The starting design was a nanobody that sat against NusA, a probable transcription termination protein from a Micrarchaeota archaeon, mainly through CDR2 and CDR3.

Target sequence: MTSVISNEELQLINLLEDSTGAKALDVVNNDDGVIFVVTQGELGKAIGKQGVNIQKLKKQFGKPVEMIEFSPELEVFLKNLFKPVAVEEIDSKEENKIVHIKVDAENKGLAIGRNGSKIKKARLLLKRLFNVDDFKIL

Starting nanobody: EVQLVESGGGLVQAGGSLGLSCSASGLTVRDYLNGWYRQAPGKQREFVARILWNGVINYADTVKGRFTISRDNAKNTVYLQMNSLKPEDTAVYYCSSLSPRGGWYWGQGTLVTVSS

Structure prediction before any mutation:
């Protein structure tokens, strides 16, 4: 499995810890925004009281920032990843190589994101953390 | 107290092979994300390989196909087998263990020098 963490991504993980005290185990950064995958129990630190930490990072990066709490259980991680969109059904086959989900139909567009921005980042994280090769929102 | 101790570094000719070990105490490697990083003189520390608690493995593009990370849970040890070594692989290699709950631990590093 060949997903990589770049030197830039490693620097962003370190910046999160320096700025907030929260540890992340992964991050995806592209033109559409940054997603930090924060270790369990540290989401509150990453966001900060009244959102103070995440707002500082948004200003510093000049683009959207999301914080996702990690879980070693795929189903829990998927629900965290797509919040506030409810994940209604999860179908996982071939030791998680194929994962299809059903979300609230009214909010499917939010789960995909503008120009597929959210689903592209989700696919990278799912491959990198859970070895998912085929991910679809039905 | 958590300790990660790397061993196996040394001098090797280009094209050669070297095996690194990381012995852990104070944690159970099976429950952690275990990784190898490296830092060449004058450069930033960079990712090499990691093995997650679920067995998923990720490699840096620069080492894929040449390096193999593995884990022996009974010996509480993480390995990095390095084949087809190049001078640009010269660096201090660090092992790390990251808990899902936010503990991030590092070893002291072991020097690998690859000569032409």
């Amino acid at each position: 499995m060949t997903s990589v963490i770049s030197n830039e991504e490693l620097q962003l993980i370190n910046l999160l810890e320096d700025s907030t005290g929260a540890k992340a185990l992964d991050v995806v950064n592209n033109d559409d925004g940054v997603i930090f995958v924060v270790t369990q129990g540290e989401l509150g630190k990453a966001i900060g009281k009244q959102g103070v930490n995440i707002q500082k990072l948004k200003k510093q990066f000049g683009k959207p920032v999301e914080m996702i709490e990690f879980s070693p259980e795929l189903e829990v991680f998927l629900k965290n990843l797509f919040k506030p969109v409810a994940v209604e059904e999860i179908d996982s086959k071939e030791e998680n190589k194929i994962v299809h989900i059903k979300v609230d139909a009214e909010n499917k567009g939010l789960a995909i994101g503008r120009n597929g921005s959210k689903i592209k980042k989700a696919r990278l994280l799912l491959k990198r953390l859970f070895n998912v090769d085929d991910f679809k929102i039905l | 107290e958590v300790q990660l101790v790397e061993s196996g570094g040394g001098l090797v000719q280009a094209g050669g092979s070297l095996g690194l070990s990381c012995s852990a105490s104070g944690l159970t490697v099976r429950d952690y994300l275990n990784g190898w990083y490296r830092q060449a003189p004058g450069k930033q520390r960079e990712f090499v390989a990691r093995i997650l608690w679920n067995g998923v493995i990720n490699y840096a593009d620069t080492v894929k196909g040449r390096f193999t990370i593995s884990r022996d849970n009974a010996k509480n040890t993480v390995y990095l087998q390095m084949n087809s070594l190049k001078p640009e692989d010269t660096a201090v290699y660090y092992c790390s263990s990251l808990s899902p709950r936010g503990g991030w631990y590092w070893g002291q590093g072991t020097l690998v020098t690859v000569s032409s």

Nothing here was measured; structures and outcomes alike are computed predictions. Numbering is sequential along each chain, not an antibody scheme.

In CDR2, R50 formed a salt bridge with target D26 and hydrogen-bonded to the L25 backbone, while L52, W53 and V56 covered target F70, P72 and L129 to N131. In CDR3, L98 rested on target L25, and P100 made a backbone hydrogen bond with target Q40.

The first step changed R to K at position 50, the partner of target D26, and N to G at position 54, which bonded to the target's L129 backbone. Next to the starting design, the variant was predicted to bind far worse. No reliable pose emerged. Lysine may not reproduce arginine's bonding geometry, and glycine has no side chain to donate a hydrogen bond.

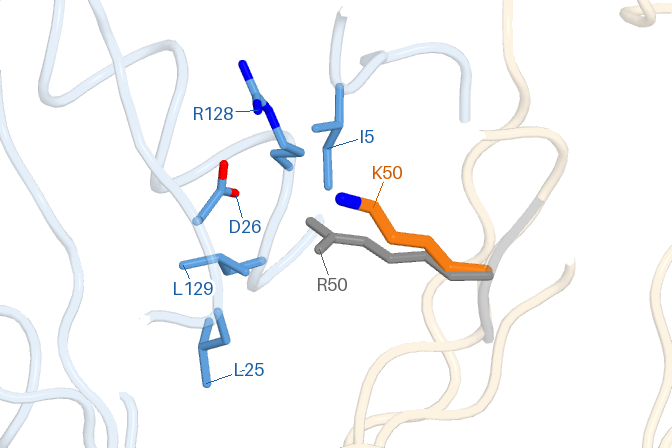
R to K at position 50, overlaid on the earlier pose, with the old side chain gray, the new orange, and target L25, D26 and R128 blue. Only one of the repeated predictions is pictured each time, with dashes for its possible hydrogen bonds; the discussion ignores those that don't recur across predictions.

Step two, again from the start, changed I to T at position 57, which grazed target M1, and R to N at position 101, which brushed target T39, Q40 and E42. The model suggested that the pair hindered recognition. T57 had no lasting contact, N101 lost target E42, and framework K64 lost its bond to target T2. Removing a positive charge near E42 may have contributed.

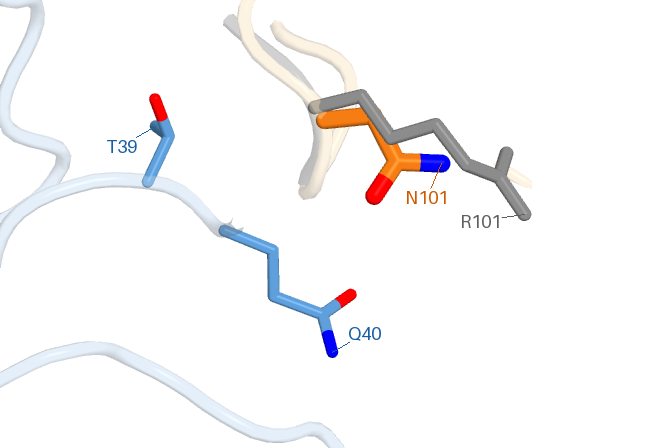
R to N at position 101, beside target T39 and Q40.

Step three changed Y to E at position 59, lightly touching target T2 to V4, and W to S at position 104, lying against target I13 and K23. Carrying both, the binder was expected to attach more firmly, and it became the working design. E59 packed against target T2 and paired backbones with S3, while S104 only grazed target K23. Closer pairing with the target's N-terminal strand plausibly outweighed the lost tryptophan packing.

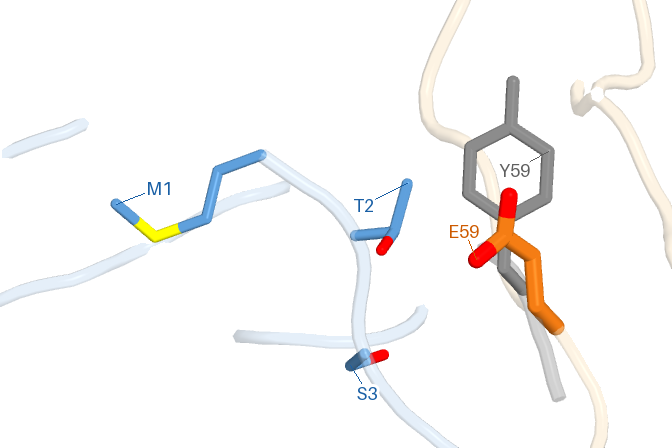
Y to E at position 59, beside target M1, T2 and S3.

Step four changed L to N at position 33, in CDR1 near target L25, and I to T at position 57, which now lay against target T2 and paired with S3. In the model, this rendered the binder far less sticky. It found no dependable placement, leaving no contacts to explain why.

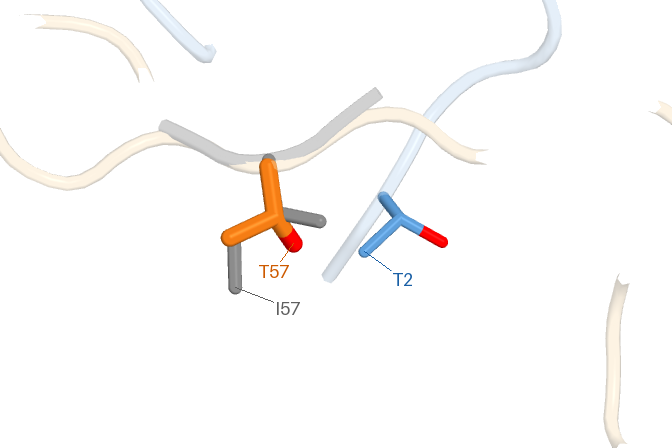
I to T at position 57, overlaid on the earlier pose near target T2.

Step five changed R to W at position 50, L to Y at 52, N to L at 54 and N to S at 58. These CDR2 residues held target S3, L25, D26, R128 and L129. Against the working design, predicted binding was far worse, with no settled pose. Losing the salt bridge while adding two bulky rings probably disrupted the core.

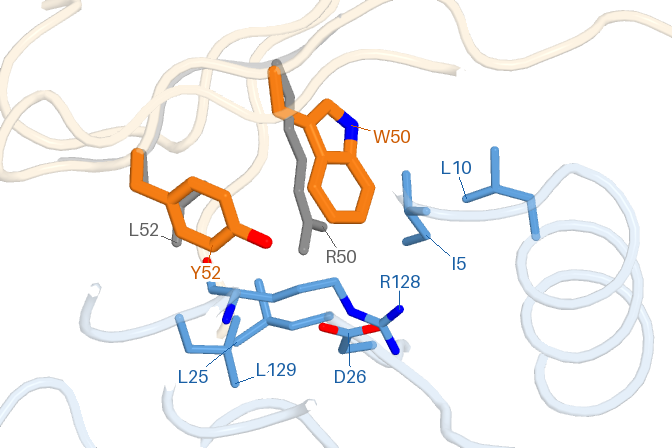
R to W at position 50 and L to Y at 52, overlaid on the earlier pose near target D26 and L129.

Step six combined I to T at position 57, against target T2 and S3, with R to T at position 101, skimming target T39, Q40 and E42. The model suggested essentially unchanged recognition, and the pair was not kept. T57 lost the strand pairing, but W53 gained packing on target L25, perhaps compensating.

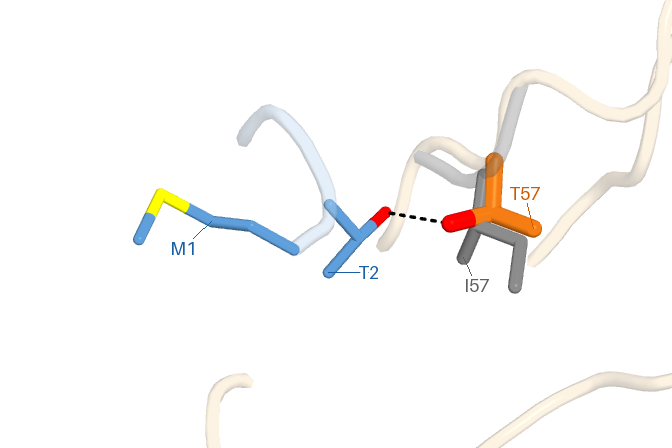
I to T at position 57, beside target M1 and T2.

Step seven changed L to N at position 33, grazing target L25, and R to T at position 101, beside the target's Q40 loop. With these, the binder was expected to attach less firmly. N33 still grazed L25 and T101 lost only a faint touch on target E42, which hardly explains the decline.

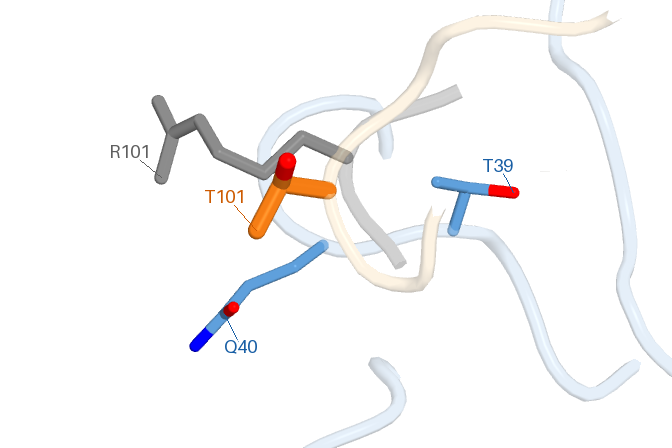
R to T at position 101, beside target T39 and Q40.

Step eight paired R to S at position 30, which had no stable target contact, with R to T at position 101, beside that same loop. The computed binder was stickier, and both mutations were carried forward. Neither gained contacts, and framework F47 lost its packing on target I5, so the interface offers no clear reason.

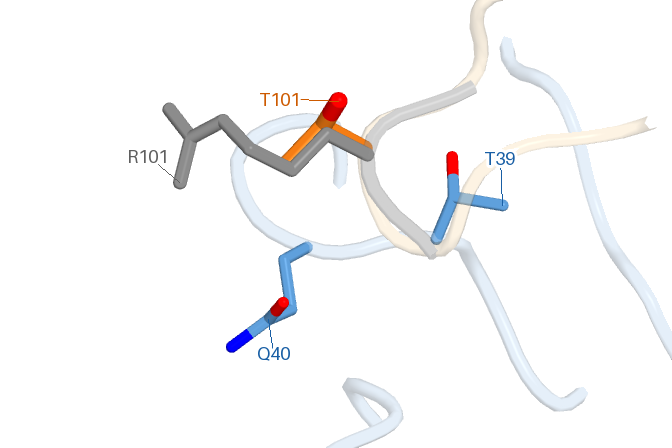
R to T at position 101, with target T39 and Q40.

Step nine changed L to I at positions 33 and 98, both by target L25, L to F at 52, on target L129, and I to S at 57, on target T2 and S3. Relative to the working design, the variant was predicted to bind far worse and could not be placed reliably. The hydrophobic contacts may depend on side-chain shape.

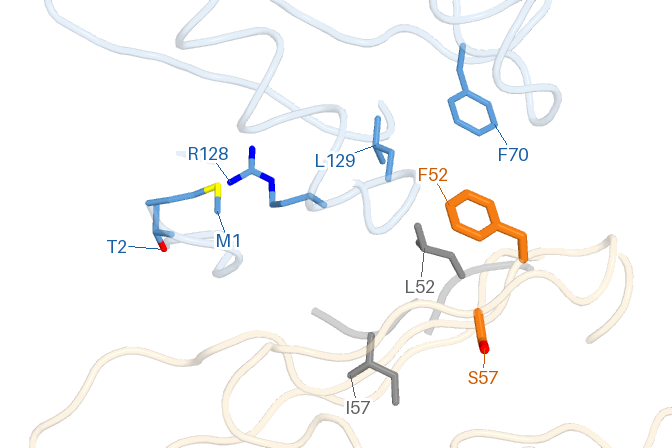
L to F at position 52 and I to S at 57, near target T2, F70 and L129.

Step ten changed L to N at position 33, N to M at 34, I to T at 57 and G to E at 103. L33 grazed target L25, I57 lay along target T2 and S3, and the others made no lasting contact. The model suggested enhanced recognition, and this became the working design. T57 kept the strand pairing and hydrogen-bonded to target T2. Binder F47, W53 and S104 gained contacts with target I5, F130 and K23, respectively. Since the mutations at 33 and 57 had fared badly together in step four, their effect apparently depended on the surrounding sequence.

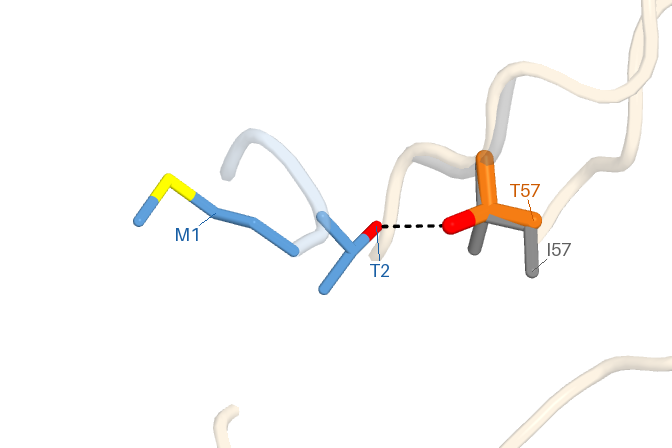
I to T at position 57, with target M1 and T2.

Step eleven changed V to L at position 56, nestled against target F130 and N131, and S to W at 99, just reaching target T39. So altered, the binder was expected to attach far less firmly. No convincing pose remained, perhaps because one or both sites lacked room for a larger residue.

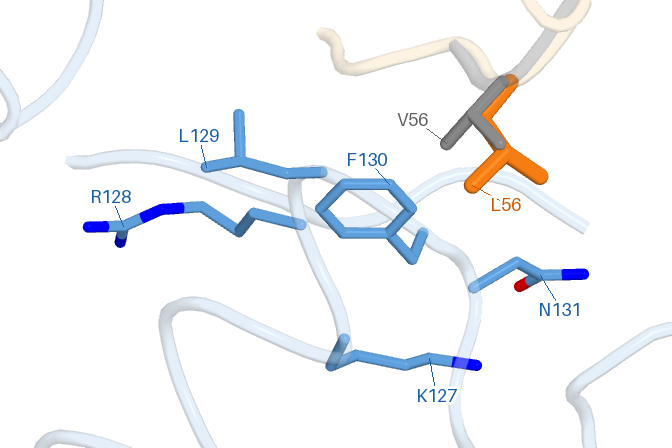
V to L at position 56, overlaid on the earlier pose near target F130 and N131.

Step twelve reverted N to L at position 33, near target L25, and changed V to R at 56, on target F130 and N131. This left the modelled binder far less sticky. R56 only brushed N131, W53 traded target P72 and F130 for L25, and T57 lost its bond to target T2. A long, charged side chain probably suited valine's hydrophobic site poorly, though the reversion may have contributed.

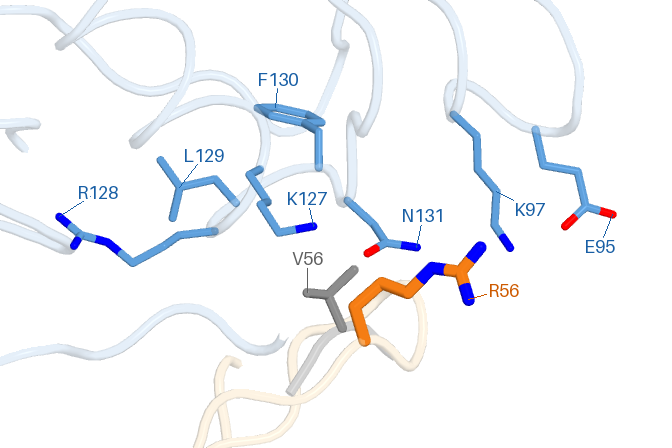
V to R at position 56, near target K127, F130 and N131.

Step thirteen changed L to F at position 52, E to A at 59, L to Y at 98 and S to L at 104. The old residues touched, respectively, the target's L129, N-terminal strand, L25 and T39, and K23. Beside the working design, predicted binding was far worse, without a trustworthy pose. Aromatic rings may have crowded the leucine sites, and L104 lacked serine's hydrogen-bonding hydroxyl.

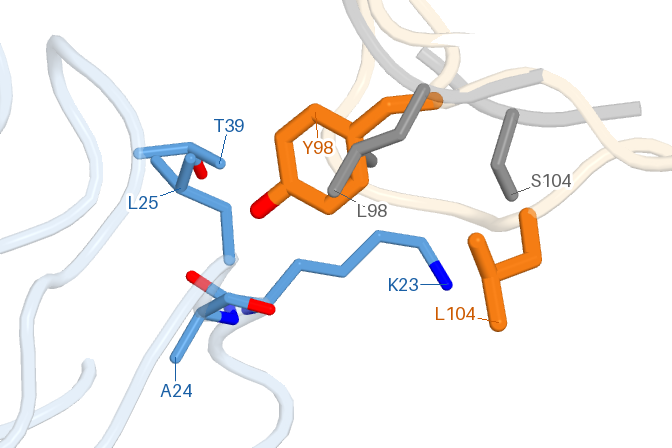
L to Y at position 98 and S to L at 104, overlaid on the earlier pose near target K23, L25 and T39.

Step fourteen changed N to I at position 58, which bridged target I5 and the R128 backbone, and E to Y at 59, paired with target S3 and I5. The model suggested severely hindered recognition and gave no firm placement. Tyrosine had been compatible with the starting pose, so I suspect the lost asparagine amide, although it was not tested alone.

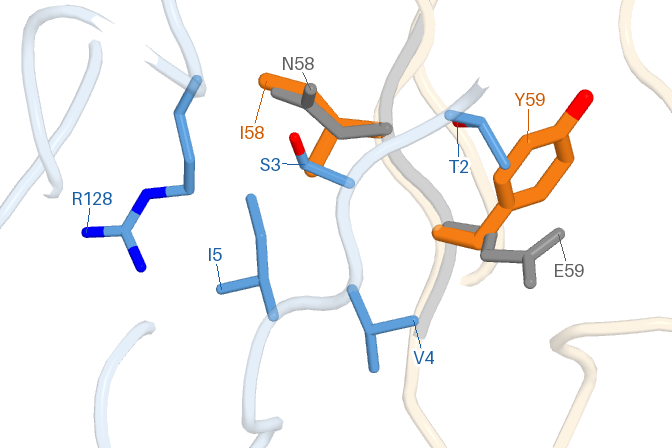
N to I at position 58 and E to Y at 59, overlaid on the earlier pose near target S3, I5 and R128.

Step fifteen changed R to N at position 50, E to D at 59, G to S at 102 and S to R at 104. R50 held target D26, E59 followed the target's strand, G102 skimmed target K23 and T39, and S104 bonded to K23. Carrying these, the binder was expected to hold far less firmly, and its pose was uncertain. Losing the salt bridge and placing arginine beside a lysine were plausible costs.

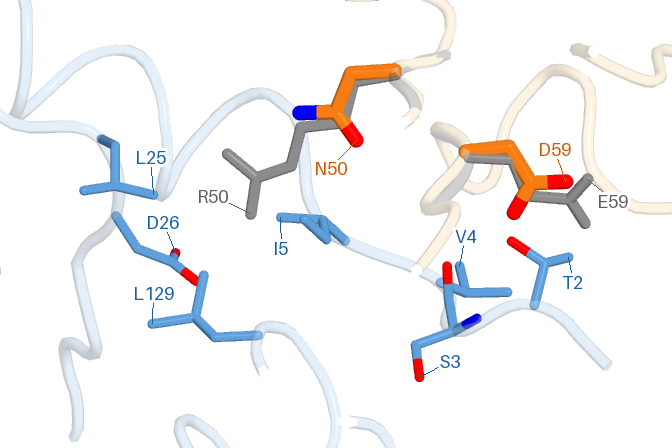
R to N at position 50 and E to D at 59, overlaid on the earlier pose near target S3 and D26.

Step sixteen changed V to D at position 56, on target F130, E to Y at 59, along the target's strand, and T to R at 101 and G to K at 102, both near target T39. The mutations made the computed binder far less sticky, with no well-defined pose. Burying aspartate against phenylalanine could have been one penalty.

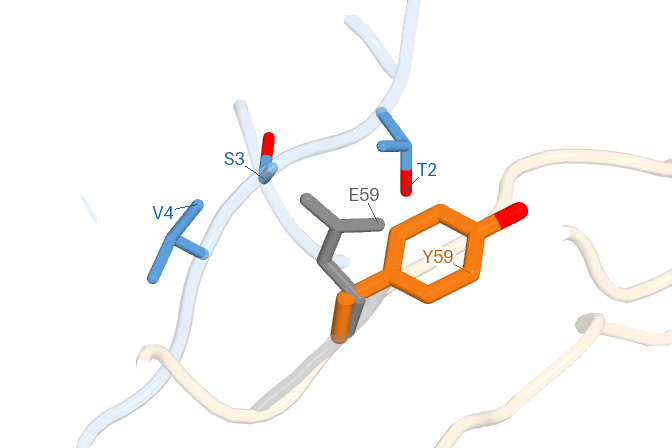
E to Y at position 59, overlaid on the earlier pose near target T2, S3 and V4.

Step seventeen changed R to L at position 50, L to F at 52, N to D at 58 and S to G at 104, whose partners included target D26, L129, R128 and K23, respectively. Compared with the working design, the variant was predicted to bind far worse. No credible pose survived, probably because several polar anchors changed at once.

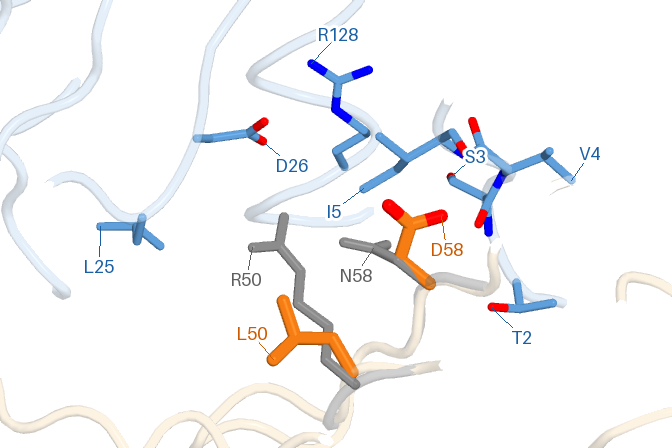
R to L at position 50 and N to D at 58, overlaid on the earlier pose near target I5, D26 and R128.

The best design overall came from step ten: EVQLVESGGGLVQAGGSLGLSCSASGLTVSDYNMGWYRQAPGKQREFVARILWNGVTNEADTVKGRFTISRDNAKNTVYLQMNSLKPEDTAVYYCSSLSPTGESYWGQGTLVTVSS

It carried S30, N33, M34, T57, E59, T101, E103 and S104, had a confidently modelled interface, and was predicted to bind far better than the start.

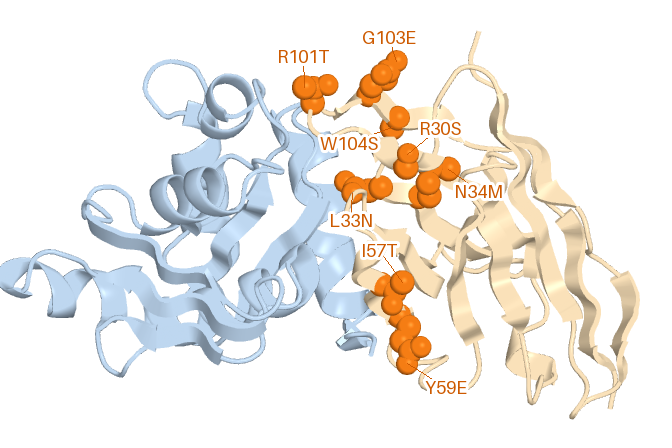
The final complex, with the target pale blue, the binder pale orange and the mutated side chains as orange spheres.

For this target, the predictions favor a binder with arginine at 50 facing target D26, and asparagines at 54 and 58 bonding to the target's L129 and R128 backbone. They favor hydrophobic L52, W53, V56 and L98 over target L129, F70, F130 and L25, with P100 against target Q40. Along the target's N-terminal strand, they favor backbone pairing through T57, E59 and framework D61, and beside target K23, a small polar residue at 104. Because mutations always came in groups, these individual preferences remain inferences. The predictions argue against replacing R50, N54 or N58, putting aromatic rings at 52 or 98, and adding bulk or charge at 56.